# Shaping a minibinder against CsgH

The target is CsgH from Pseudomonas, a chaperone associated with the formation of curli-like amyloid fibers. The site is an exposed β-strand, together with the sheet surface and loops beside it.

Target sequence: MIDLSQLIVAIDTHREGTAVLIRPHIENPTPLTLRYRMAVRQRSSAGTSSISQQGDVQTGTTPAFVRLSIPPEAECQIHLELFQDGVLIKTLDQNCDDTRT

Starting minibinder, 94 residues: QSAREKIIKKVEKEIEKLEKLAEKASGKMRKRIEKMIRFMKIQLENFLNLMAAMEAAANPKLKGPSSGLGLVAKGMSNHMEFKAGGLTRTLRVN

Predicted complex (target, then binder):
């Protein structure tokens, strides 16, 4: 049984004008390879969009990041799921403009 | 790759259709169509940027701030879906 009590999951966001850079960070004292799913959803009166990304990530490394332009009136939310051997172990929901971890 | 180009052209054709409709519309209808056009253009831009980021992640010489050694770009899949004014468009990026 792998001890996950020290697993740290955060999503770093950085606004550049109308764009947001989104970078998940996954840290653990010992290296782990996890599967992730991340969805970024935009919602406005003009429409909605969803970008989904999934892949494998090793803790202690920087996974791929996403850069998105976001309409000024749109809400933007990030949903992150982490899996170990097909089992969901962590979920994180965060606003794209949230600068807090 | 040619599948990605077909998707881009399909979205561009839809934008062109909306632009022509906007030219003929006035008042509230025109403004609604123009908002949809702007939204679709932003989502197309995001799709193109996503493709560029995946290409950079797959090429060791082009890796920038995202150059973590555990990068799994080749095993990654991306899916983009957007809806504008009741219209649904789905884009898939691999």

All structures here are computed, so every effect on binding is a prediction rather than a measurement.

The starting binder lays its first strand alongside the target's: S77, H79, E81 and K83 form backbone hydrogen bonds with target Q54, S52, S50 and T48, respectively. Its second helix covers the neighboring surface with F39, I42, Q43 and N46.

Each design mutates the template, the best design so far, and is compared with it. Target residues are labeled as such; all others belong to the binder.

## 1. F39→M/N46→E/G75→Q

In the template, F39 rests against target A46, G47, T48 and P71. N46 contacts target L68 and bonds to the target S69 backbone, while G75 only grazes the site.

The design ranks worse. In a different pose, M39 just reaches target I51, E46 forms a salt bridge with target R67, and Q75 has no stable partner. The charge pair apparently cannot replace the helix's former contacts.

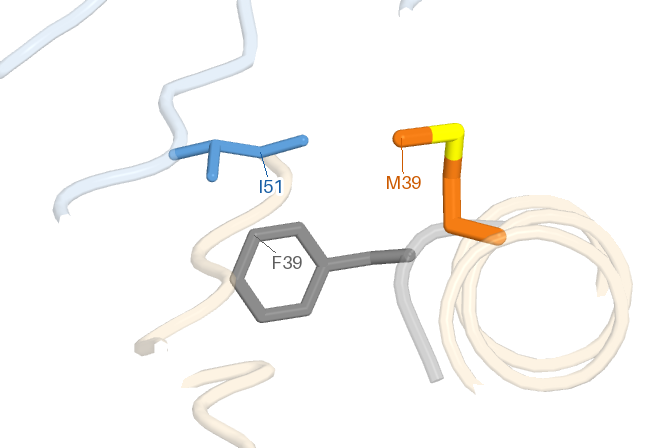
F39→M near target I51, with the old binder overlaid on the new pose, the old side chain gray, the new one orange and the target blue. These views use one predicted model apiece and draw its polar contacts as dashes; some don't hold up in repeat predictions, and the text doesn't count them.

## 2. N46→M/S66→W/M76→S

N46 bonds to the target S69 backbone, loop residue S66 meets target F65, and strand residue M76 lies against target Q53.

Predicted binding is much weaker. No reliable pose emerges, so contacts cannot explain the result, although methionine cannot reproduce asparagine's side-chain hydrogen bonding.

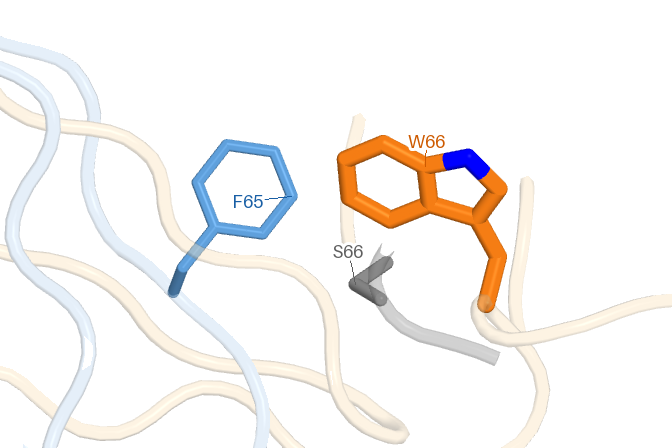
S66→W beside target F65, with the variant overlaid on the template's pose.

## 3. F39→Y/S77→H/A84→W

F39 covers target A46 to T48 and P71, S77 pairs with target Q54, and A84 brushes target A46 and G47.

These mutations are expected to hurt. Y39 keeps most of the ring's contacts and bonds to the target Q42 backbone, but H77 loses the bonds to target Q54, and W84 hardly engages. Loosened strand pairing is a plausible cause.

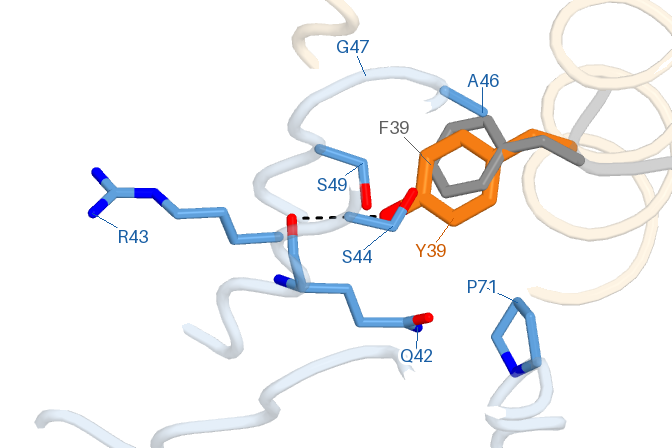
F39→Y among target Q42, A46, G47 and P71.

## 4. G70→N/H79→N/K83→S

Loop residue G70 has no lasting contact, while H79 and K83 pair with target S52 and T48.

The combination is predicted to be harmless, and the template stays. N70 remains free, and N79 and S83 keep their pairing, though S77 loses a side-chain bond to target Q54. Positions 79 and 83 probably tolerate these substitutions because they bond through the backbone.

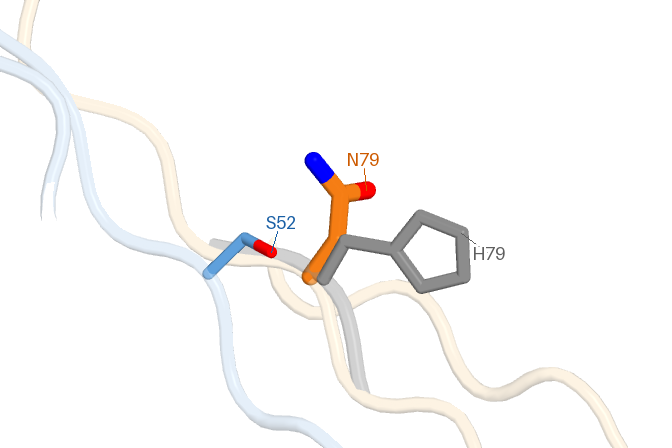
H79→N opposite target S52.

## 5. F39→M/S66→M/F82→S

F39 sits against target A46 to T48 and P71, and strand residue F82 against neighboring target S49. S66 touches target F65.

This is a far poorer predicted binder, with no dependable placement on the target. Removing two aromatic rings from one end of the interface may strip away packing, but no mutation can be singled out.

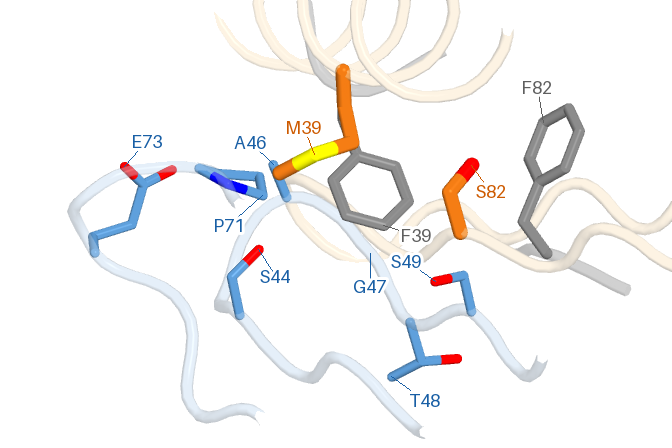
F39→M/F82→S near target A46, T48, S49 and P71, overlaid on the template's pose.

## 6. F39→H/E45→R/S77→T

On the helix, F39 contacts target A46 to T48 and P71, and E45 skims target S69. S77 bonds to target Q54 through both backbone and side chain.

The set is predicted to be harmful. Its pose is too uncertain to show whether the helix or the strand is responsible.

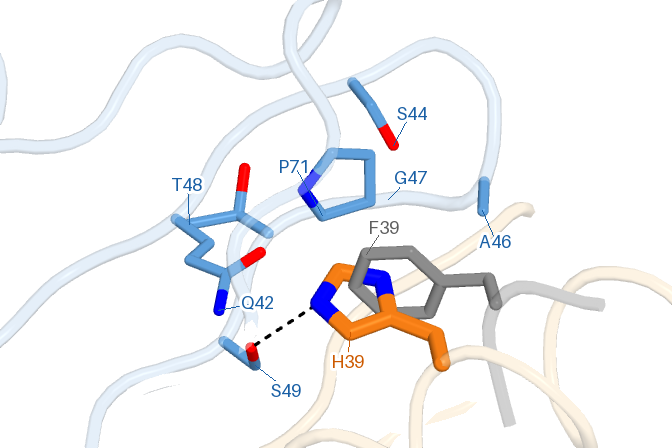
F39→H near target Q42, S44, S49 and P71.

## 7. Q43→M/G68→P/L69→I

Q43 hydrogen-bonds to target Q42 and S49. Loop residues G68 and L69 lightly touch target T62 and T61, respectively.

The design ranks about the same and is not kept. M43 lies against target S49 and P71, and neither loop residue holds a contact. Nonpolar packing at position 43 may compensate for the lost hydrogen bonds.

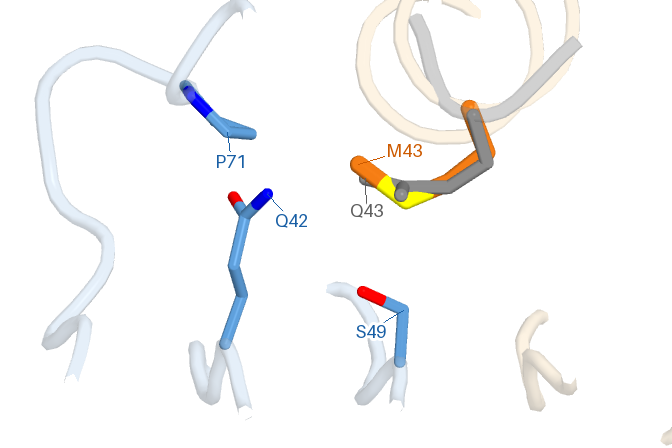
Q43→M beside target Q42, S49 and P71.

## 8. F39→H/I42→D/G70→P

F39 and I42 both lean on target P71, and I42 also meets target S69. G70 has no regular partner.

Predicted binding is weaker. H39 hydrogen-bonds to target S49, but D42 only grazes isoleucine's former partners, and P70 scarcely reaches target T61. A short, charged side chain covers a proline ring poorly, which may outweigh the contacts gained elsewhere on the helix.

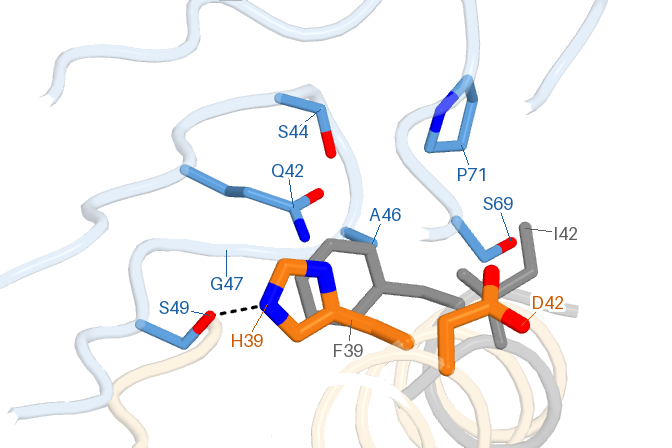
F39→H/I42→D with target Q42, S49, S69 and P71.

## 9. V72→K/G75→S/N78→M

All three positions lie in the first strand. V72 brushes target D56 and V57, G75 skims target R35, Q54 and G55, and N78 hydrogen-bonds to target Q53.

The design ranks far better and becomes the template. K72 and S75 form backbone bonds with target D56 and Q54, while M78 rests on target I51.

The strand register, meaning which residues pair across the strands, slides by two: S75 takes over from S77, and E81 now faces target T48. On the helix, F47 and L50 also reach target I51, and N49 bonds to the target R67 backbone. The gain probably reflects both the new pairing and this hydrophobic cluster, though no single mutation can claim it.

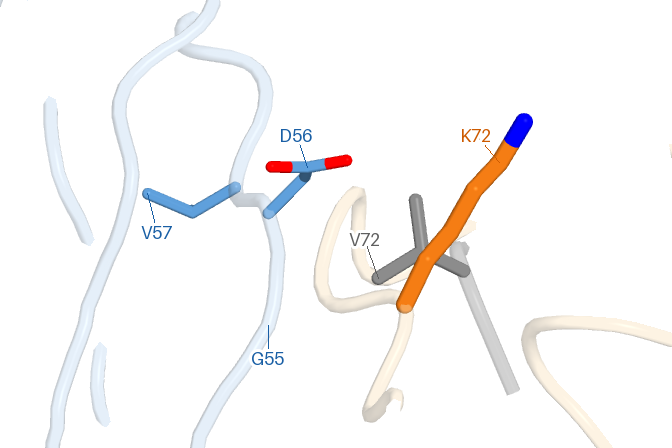
V72→K alongside target G55, D56 and V57.

## 10. N49→K/P65→Q/E81→H

N49 bonds to the target R67 backbone, loop residue P65 grazes target T62, and E81 pairs with target T48.

Predicted binding is essentially unchanged, so the template stays. K49 retains its bond and adds one to target S69, H81 keeps the pairing, and Q65 is free. F39 loses target P71. Preserved backbone interactions likely explain the tolerance.

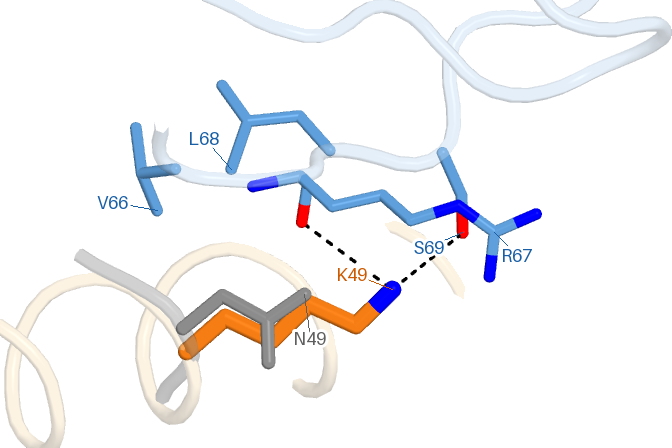
N49→K near target V66, R67, L68 and S69.

## 11. S75→G/M78→N/R89→E

S75 pairs with target Q54, and M78 covers target I51. R89, in the second strand, has no persistent contact.

The mutations are expected to hurt badly. G75 loses its pairing, N78 returns to target Q53, and E89 stays unengaged. The old register reappears, and F47 leaves target I51. Since K72 is still present, it seems insufficient to hold the newer alignment.

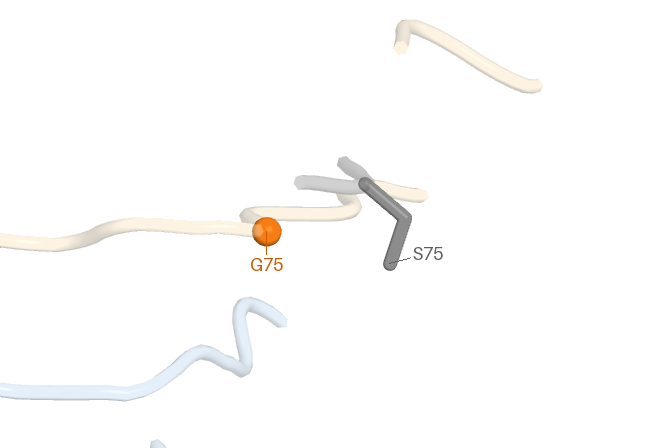
S75→G with the old binder overlaid on the new pose and no target residue near enough to draw.

## 12. Q43→E/S75→G/M78→N

Q43 bonds to target Q42 and S49, while S75 and M78 engage target Q54 and I51.

This design ranks far worse. E43 preserves both hydrogen bonds, but S77 again pairs with target Q54, and F39 and I42 lose target P71. The reversions shared with design 11 suggest that S75, M78 or both set the register. Serine is less flexible than glycine, and methionine suits an isoleucine neighbor better than asparagine does.

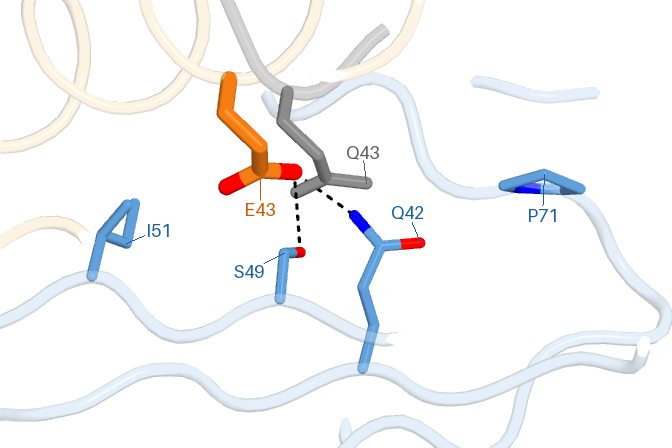
Q43→E among target Q42, S49, I51 and P71.

## 13. F39→N/F47→V/K74→D

F39 spans target A46 to S49 and P71, and F47 touches target I51. K74 pairs with target Q54 and forms a salt bridge with target D56, close to the positive target R35.

The result is a poorer predicted binder. N39 makes little contact, and V47 still reaches target I51, but L50 loses target I51 and V66. D74 keeps the pairing and attracts target R35 while facing repulsion from target D56. With one charge conflict traded for another, reduced helix packing is a likely cost.

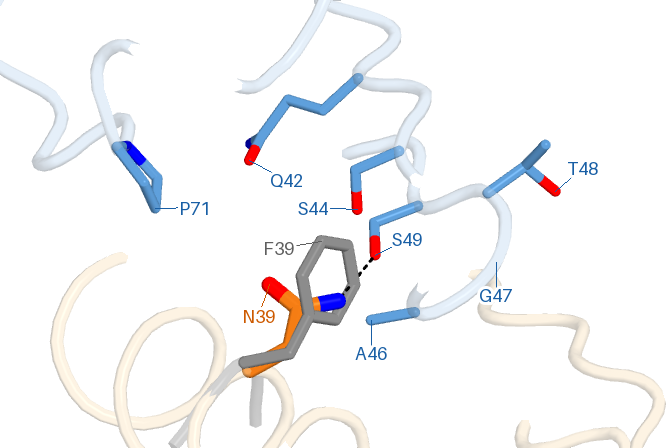
F39→N near target A46, G47, T48, S49 and P71.

## 14. Q43→R/F47→E/K74→M

Q43 bonds to target Q42 and S49, F47 lies on target I51, and K74 engages target Q54, G55 and D56.

Together these are predicted to be very harmful. R43 reaches the target V40 backbone, and E47 bonds to target Q53 while remaining against target I51. M74 loses both the pairing and the salt bridge. That loss, plus a charge beside a hydrophobic residue, probably outweighs the new bonds.

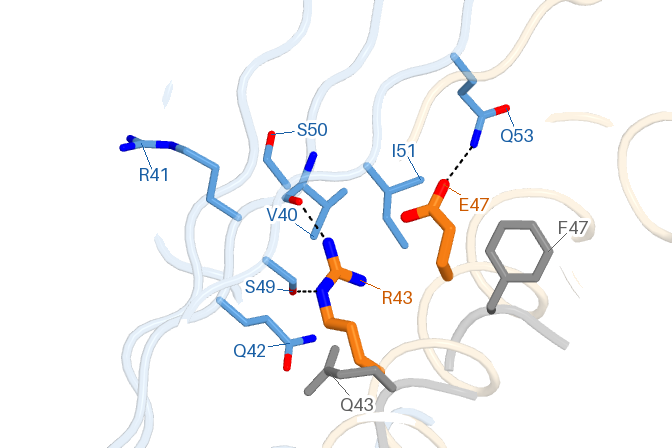
Q43→R/F47→E with target V40, Q42, S49, I51 and Q53.

## 15. Q43→Y/N46→S/G68→Y

Q43 hydrogen-bonds to target Q42 and S49, N46 meets target L68 and S69, and G68 brushes target P63.

Predicted binding is far weaker. S46 preserves asparagine's contacts, and Y68 gains target A64 and V66. Y43, however, packs without hydrogen bonding, and F39 loses target G47, T48 and S49. The bulky tyrosine may crowd its neighbor on the helix.

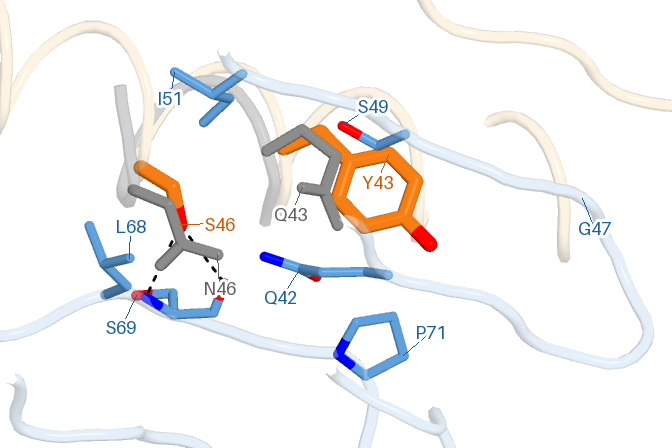
Q43→Y/N46→S beside target Q42, S49, L68, S69 and P71.

## 16. F39→H/Q43→E/G70→A

F39 covers target A46 to S49 and P71, and Q43 bonds to target Q42 and S49. G70 only skims target D56 to Q58 and T61.

This is a better predicted binder, and it becomes the template. H39 hydrogen-bonds to target S44 and S49, while E43 bonds to target S49 and touches target I51. A70 makes backbone bonds with target Q58 and T62 and rests on target P63. N49 loses its bond to target R67, and L50 leaves target I51.

Polar partners for the serines and a less flexible loop may both contribute. F39→H and Q43→E also occur in poorer designs, so any benefit from them seems to depend on context.

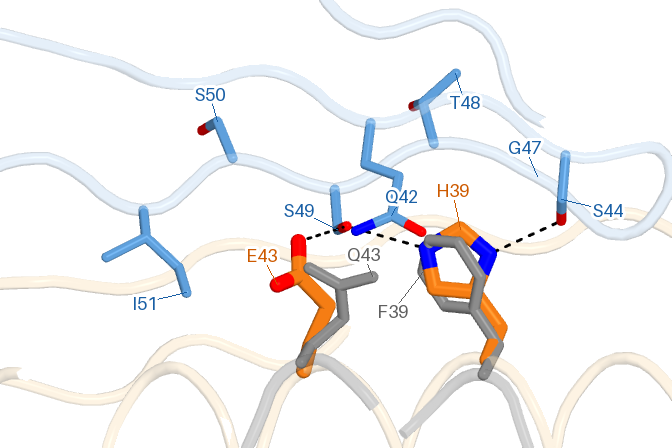
F39→H/Q43→E among target S44, T48, S49 and I51.

## 17. K35→E/L71→K/K83→L

L71, in the first strand, nestles among target P24, Y36 and V57. Helix residue K35 and strand residue K83 make only glancing contact around target A46.

The design ranks far worse and has no trustworthy pose. Placing a charge in leucine's hydrophobic niche is a plausible cause, but the other mutations cannot be excluded.

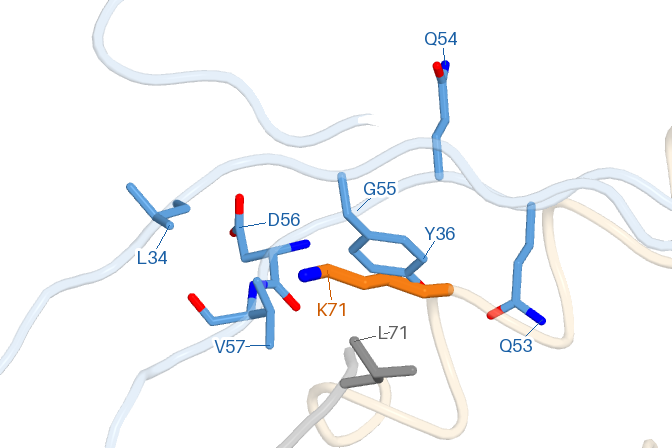
L71→K near target L34, Y36 and V57, overlaid on the template's pose.

## The resulting binder

Design 16 is the best overall, carrying F39→H/Q43→E/G70→A/V72→K/G75→S/N78→M. It ranks far better than the start, and its interface is modeled with confidence.

Final sequence: QSAREKIIKKVEKEIEKLEKLAEKASGKMRKRIEKMIRHMKIELENFLNLMAAMEAAANPKLKGPSSGLALKAKSMSMHMEFKAGGLTRTLRVN

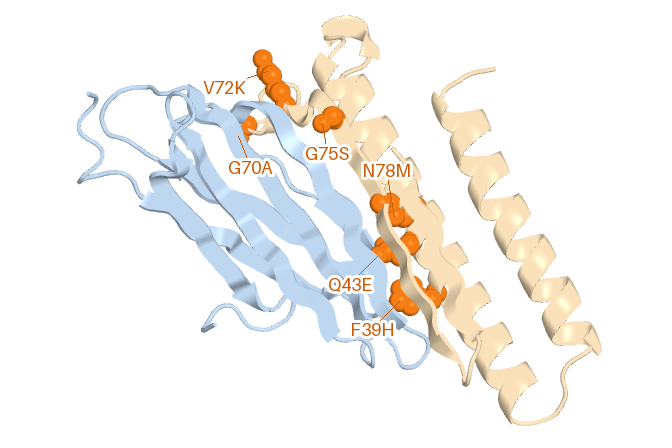
The final complex, with the target pale blue, the binder pale orange and side chains that differ from the start as orange spheres.

## What CsgH wants from a binder

The predictions favor a paired strand in which K72, S75, S77, H79 and E81 bond to target D56, Q54, S52, S50 and T48, extended by A70 in the preceding loop. Serine at 75 and hydrophobic methionine at 78, taken together, appear to support this register. Side chains at 79 and 81 seem more replaceable.

Beside the strand, the models favor nonpolar cover: F47 and M78 on target I51, L71 among target P24, Y36 and V57, I42 on target P71, and L50 on target V66 and L68. Polar partners complete the interface, with H39 and E43 at target S49, N46 at target S69, and K74 at target D56.

Because mutations come in groups, the cautions are inferences. The predictions argue against restoring glycine at 75 with asparagine at 78, placing charges at 42, 47 or 71, crowding position 43 with a ring, or giving up strand pairing for scattered new contacts.